# Side-chain substitutions in a minibinder against RuvC

The target was the bacterial crossover junction endodeoxyribonuclease RuvC.

Target sequence: MVIIGIDPGLHITGYSVLESEGPKIRVLEAGIISTGKRAAFEDKLGEIFAEVGKIIAQFKPDYMAVEELYSHYTHPRTAIIMGHARGMVFLQAARNKVPIVSYASTRIKKSLTGNGRATKGQMQKMICAMLNIKQALYSPDTADALAAALCHHNALMGKRGR

Starting binder sequence: MEEYTLKLNELPKEDEKAIEERVLKLAEKGKDEYERAFKVEDSKGNTSPAQFAAIFNPETGKVTGVLDLEGFSEELLKKAIKVIIKSLDKRLQ

In silico complex, binder last:
């Protein structure tokens, strides 16, 4: 089973592709999609759409995992911009009939660490431990995308029964 | 298992140039950053995690990059470089 995790962002979108087989999980690929700094807003959305489409075509994921969007009233413009990027990602999932699963940030943290208020450092350590990676991930966007996909892997393990 | 960190300029010169050229082409499209975490497998079936990141600095015009490998060997290095180049080519399509 293949899980794609996405952390949408206008300038940087994180992604992860994990292979999930029972309790076993391993990274197939993870990284970032960066958009052109001088590209128009609509062209940045097109770049995200195109690159996510390439990743879906390459890996044929069974699920797309994303973090639920939290609207913070002090930063509503940022939430709107993230919503546009998130829409491009969701459109690709819909076009390719990839089921979308969404998880609250606290659910992702609790799933990986047992603590819904885990620090970024605690999350990083657990991601690396679960994926057998000794060095810290370079980008928090990649880490967030991995965390969403790992959360779904754990949810699938809970459904498989005994 | 031992971990190894290699700068882009510590790779074989032909590989450094091949990677640099592709990163520069991404930068021409305004995409200054590239990052991949992946695994490589040797001829014996052993797998090692790898991470590569590169950045173009528009003020200096230079590309810098870092490759991290577990269980470094010449075979694993060559395989990691091939994965990086193939992945960069996909981004350029």

All structures and outcomes described here were predicted by computer, and none was confirmed by experiment.

## Round 1: Lysine 90 to arginine

Lysine 90, in the binder's second helix, was changed to arginine. The starting design had no reliable placement on RuvC, so the lysine's contacts were unknown. Predicted affinity increased, and the variant became the incumbent, the design on which further substitutions were made. Arg90 formed a salt bridge with target Glu29 and hydrogen-bonded to target Gln58 and, through its backbone, Lys54. Its broad guanidinium group probably engaged several partners more readily than lysine's single amine.

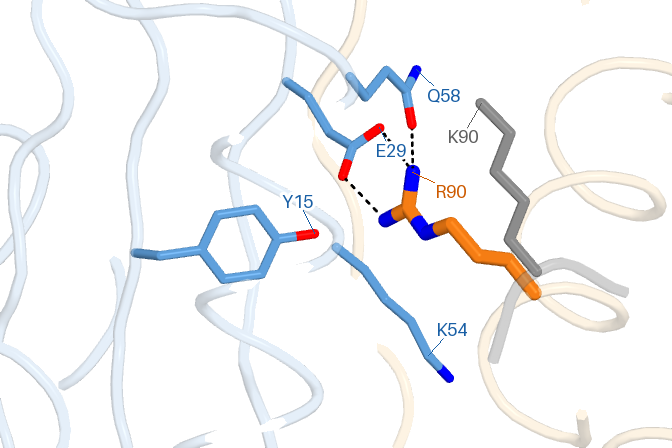
Lysine 90 to arginine, with the old side chain gray, the new one orange, and target Tyr15, Glu29, Lys54 and Gln58 blue. Dashes in these pictures mark polar contacts in a single prediction; the text goes by what most predictions agree on, which may be fewer bonds.

## Round 2: Arginine 36 to proline

In the binder's second strand, arginine 36 was changed to proline. The arginine had rested against target Tyr15 and Glu29, making a hydrogen bond and a salt bridge respectively, and had bonded to the backbone of target Ile32. Predicted affinity decreased sharply, and Arg36 stayed. No dependable complex emerged, perhaps because proline both removed those interactions and distorted the strand.

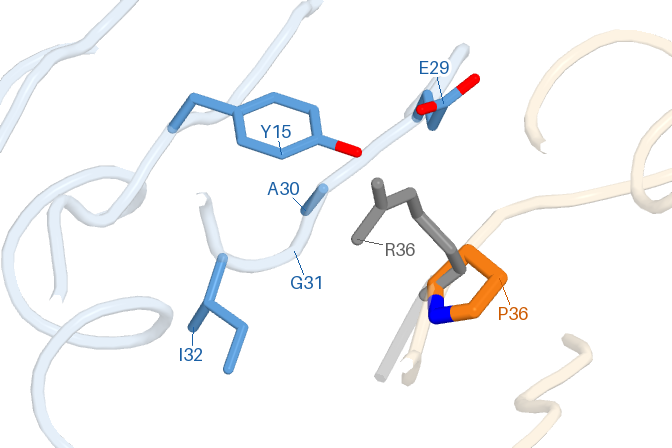
Arginine 36 to proline, beside target Tyr15, Glu29 and Ile32.

## Round 3: Arginine 36 to tryptophan

The same binder arginine, partner to target Tyr15, Glu29 and Ile32, was changed to tryptophan. A large decrease in predicted affinity left the incumbent standing. This variant could not be placed reliably either. Since tryptophan generally suits strands, the result suggested that arginine's charge and hydrogen bonds mattered beyond backbone shape.

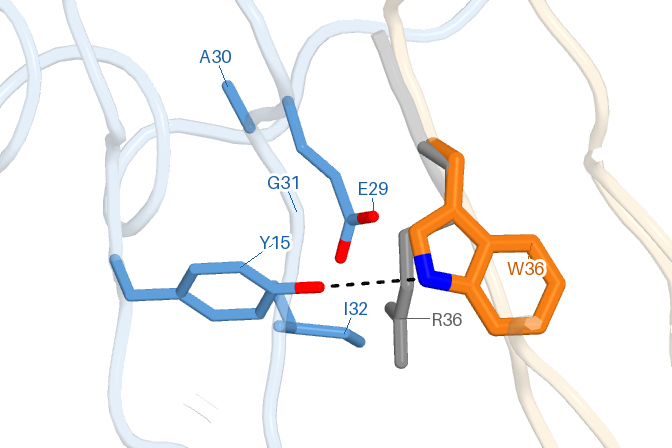
Arginine 36 to tryptophan, with target Tyr15, Glu29 and Ile32.

## Round 4: Alanine 37 to glutamate

Binder alanine 37, whose backbone had hydrogen-bonded to that of target Ala30, was changed to glutamate. Predicted affinity decreased steeply, so alanine was retained. The model gave no trustworthy arrangement. Possibly the charge was poorly tolerated where the two strands met.

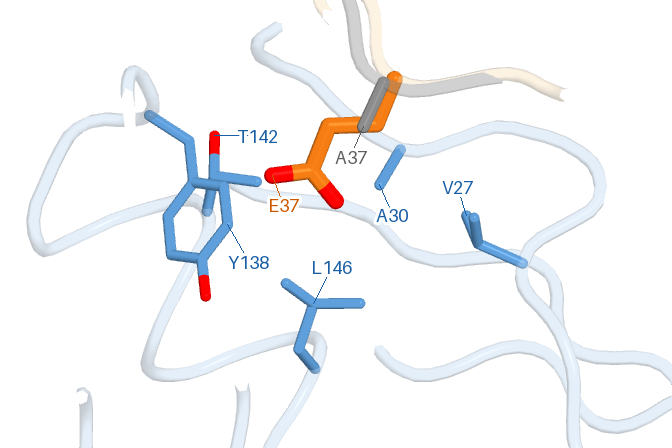
Alanine 37 to glutamate, overlaid on the earlier design's pose with target Val27, Ala30 and Tyr138.

## Round 5: Arginine 90 to valine

Binder arginine 90, which had engaged target Glu29, Lys54 and Gln58, was changed to valine. The substitution greatly decreased predicted affinity and was dropped. The binder's placement became uncertain, as it had been with lysine. Valine could not supply the salt bridge, and the lysine result implied that positive charge alone was insufficient.

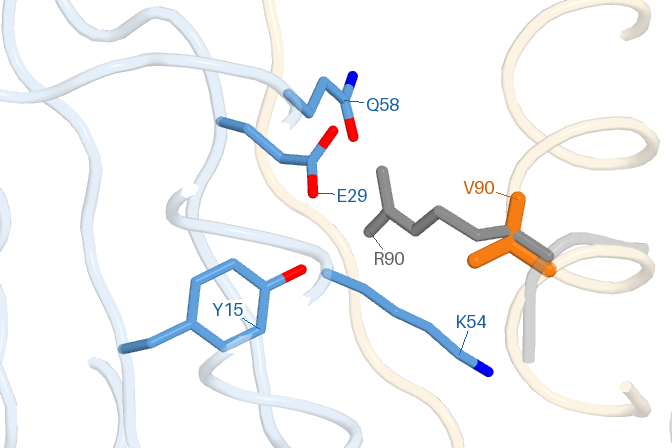
Arginine 90 to valine, near target Tyr15, Glu29, Lys54 and Gln58.

## Round 6: Threonine 47 to glutamine

In the binder's third strand, threonine 47, which had hydrogen-bonded to target Arg26, was changed to glutamine. Predicted affinity held roughly steady, and threonine remained. Gln47 only grazed that arginine, but binder Lys39 no longer sat close to its like charge. Binder Lys31 and Arg91 also gained contacts with target Glu47, so gains and losses may have cancelled.

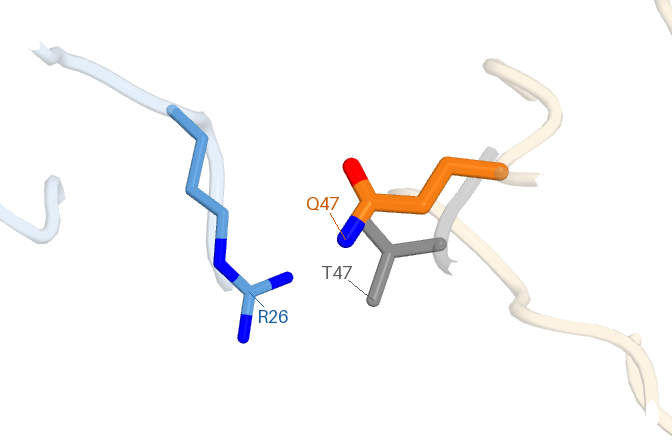
Threonine 47 to glutamine, with target Arg26.

## Round 7: Glutamine 51 to arginine

Glutamine 51, in the same binder strand, was changed to arginine. It had lain against target Ile133 and Leu137 and hydrogen-bonded to the target backbone at Gln135 and Leu137. Predicted affinity decreased, and the incumbent was kept. The new contacts could not be established, but a compact, neutral amide plausibly fitted this loop better than a long cation.

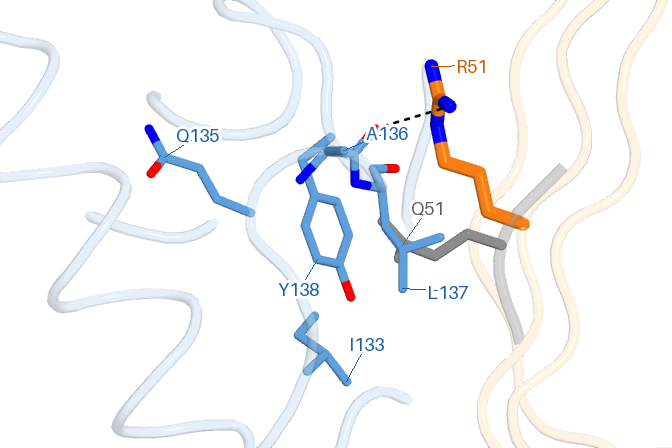
Glutamine 51 to arginine, alongside target Ile133, Gln135 and Leu137.

## Round 8: Alanine 37 to serine

Binder alanine 37, the backbone partner of target Ala30, was changed to serine. There was a large decrease in predicted affinity, and serine was rejected. No convincing placement was found. Serine added little bulk, so its polarity was the likelier cause.

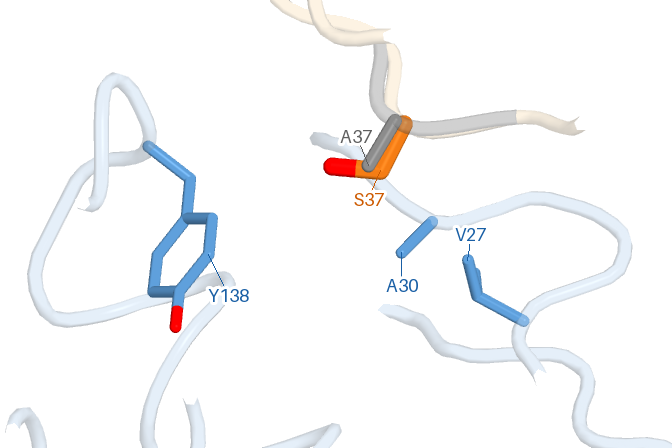
Alanine 37 to serine, superimposed on the earlier design's pose with target Val27, Ala30 and Tyr138.

## Round 9: Alanine 37 to lysine

Binder alanine 37, still paired with target Ala30, was changed to lysine. Predicted affinity decreased markedly, leaving alanine in place. The complex was again poorly defined. With both charges disfavored, the cost of withdrawing a polar group from water seemed a better explanation than repulsion.

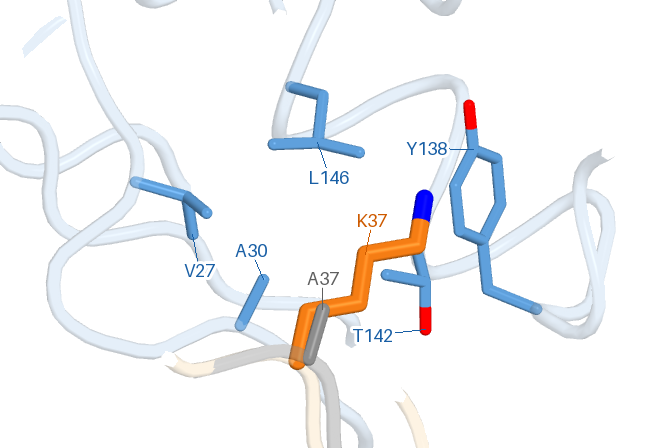
Alanine 37 to lysine, laid over the earlier design's pose with target Val27, Ala30 and Tyr138.

## Round 10: Alanine 37 to tyrosine

Binder alanine 37, whose contact was the backbone bond to target Ala30, was changed to tyrosine. Predicted affinity was essentially unchanged, and the incumbent kept alanine. Tyr37 preserved that bond and nestled against target Val27 and Ile133, while contacts elsewhere were both gained and lost. A large residue could therefore fit. Alanine and the aromatic ring probably offered nonpolar surface that glutamate, serine and lysine could not match.

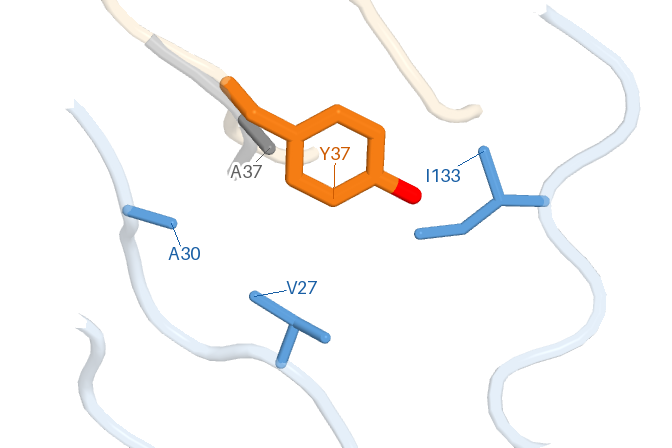
Alanine 37 to tyrosine, among target Val27, Ala30 and Ile133.

## Round 11: Lysine 39 to threonine

Lysine 39, in the binder's second strand, was changed to threonine. It had touched target Leu28 and Arg26, placing two positive charges close together. Predicted affinity increased greatly, making this variant the incumbent. Thr39 still touched target Arg26 and bonded to the backbone of target Val27 through both its own backbone and its hydroxyl. Binder Glu41 gained a salt bridge with target Arg26, and binder Glu33 a backbone hydrogen bond to target Ser34. Relieved repulsion and longer strand pairing probably both contributed.

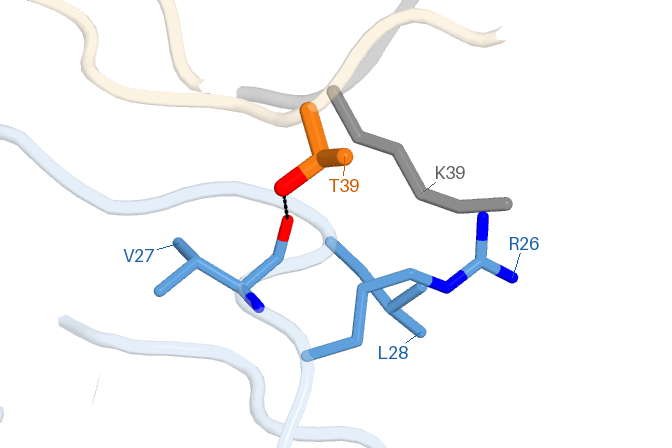
Lysine 39 to threonine, beside target Arg26, Val27 and Leu28.

## Round 12: Alanine 37 to serine

With Thr39 now in the binder, alanine 37, backbone-bonded to target Ala30, was again changed to serine. The decrease in predicted affinity was large, and alanine stayed. The variant had no credible docked structure, so the extended strand pairing apparently could not offset a small polar residue here.

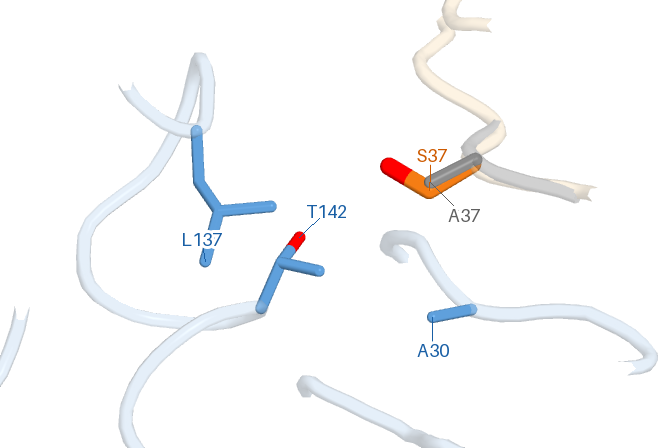
Alanine 37 to serine, overlaid on the earlier design's pose with target Ala30, Leu137 and Thr142.

## Round 13: Phenylalanine 52 to tyrosine

In the binder's third strand, phenylalanine 52, which had only brushed target Tyr138, was changed to tyrosine. Predicted affinity scarcely moved, and phenylalanine was retained. Tyr52 made the same marginal contact, suggesting a peripheral position, although binder Lys31 and Glu33 lost contacts along target Ser34 to Gly36.

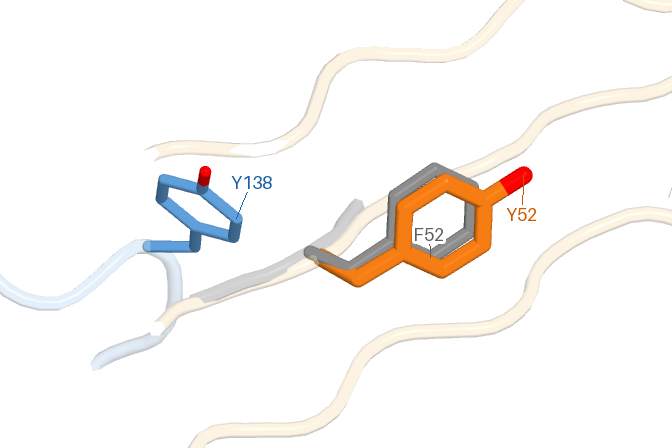
Phenylalanine 52 to tyrosine, with target Tyr138.

## Round 14: Glutamate 70 to glutamine

Glutamate 70, in the binder's fourth strand, was changed to glutamine. It had leaned on target Ile133 and Lys134 and hydrogen-bonded to the latter's backbone. An increase in predicted affinity made this the incumbent. Gln70 kept the contacts with target Lys134 and added a bond to the backbone of target Asn132. The likely advantage was that an amide, unlike a carboxylate, can donate hydrogen bonds as well as accept them.

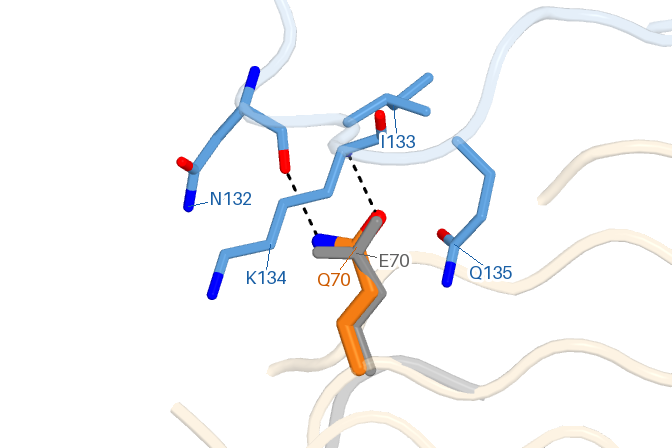
Glutamate 70 to glutamine, near target Asn132, Ile133 and Lys134.

## Round 15: Lysine 31 to isoleucine

Lysine 31, in a binder loop, was changed to isoleucine. It had contacted target Thr35 and Gly36 and formed a salt bridge with target Glu47. Predicted affinity increased strongly, and the substitution was kept. Ile31 settled against target Ser34, while binder Glu35 went from touching target Ser139 to hydrogen-bonding with it. These contacts did not readily explain so large a gain, given the lost salt bridge.

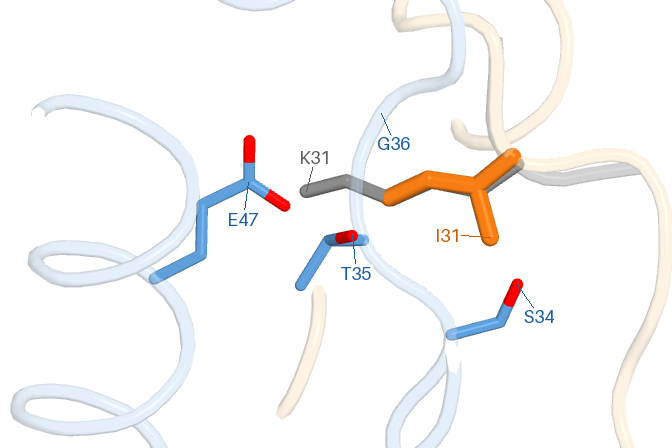
Lysine 31 to isoleucine, with target Ser34, Thr35, Gly36 and Glu47.

## What the predictions favored

The best design combined Ile31, Thr39, Gln70 and Arg90. Its interface was modelled with confidence, and its predicted affinity was far above that of the start.

Final binder sequence: MEEYTLKLNELPKEDEKAIEERVLKLAEKGIDEYERAFTVEDSKGNTSPAQFAAIFNPETGKVTGVLDLQGFSEELLKKAIKVIIKSLDRRLQ

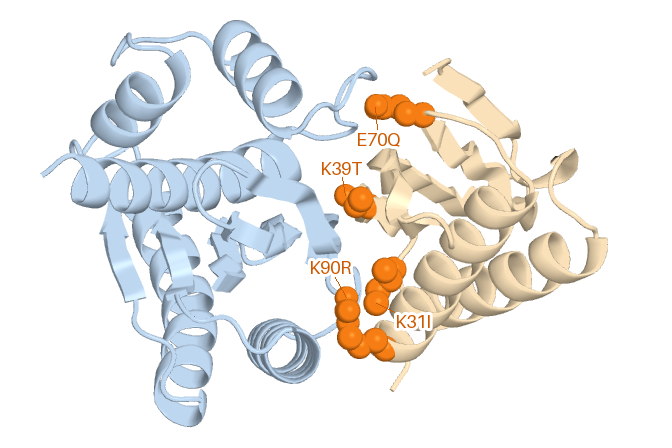
The whole final complex, with the target pale blue, the binder pale orange, and side chains differing from the start as orange spheres.

The predictions favored a binder strand paired with the target backbone at Val27, Ala30 and Ile32. Along that strand, they preferred arginine at 36, alanine or tyrosine at 37, and neutral threonine at 39. Binder Arg36 and Arg90 converged on target Tyr15 and Glu29, while glutamines at binder positions 51 and 70 hydrogen-bonded along the target loop from Asn132 to Tyr138. At binder position 31, isoleucine outranked lysine, whereas positions 47 and 52 tolerated the substitutions tried.

The predictions argued against replacing Arg36 or Arg90 in the binder, putting serine or a charge at 37, setting a lysine beside target Arg26, or using charged residues in place of the two glutamines.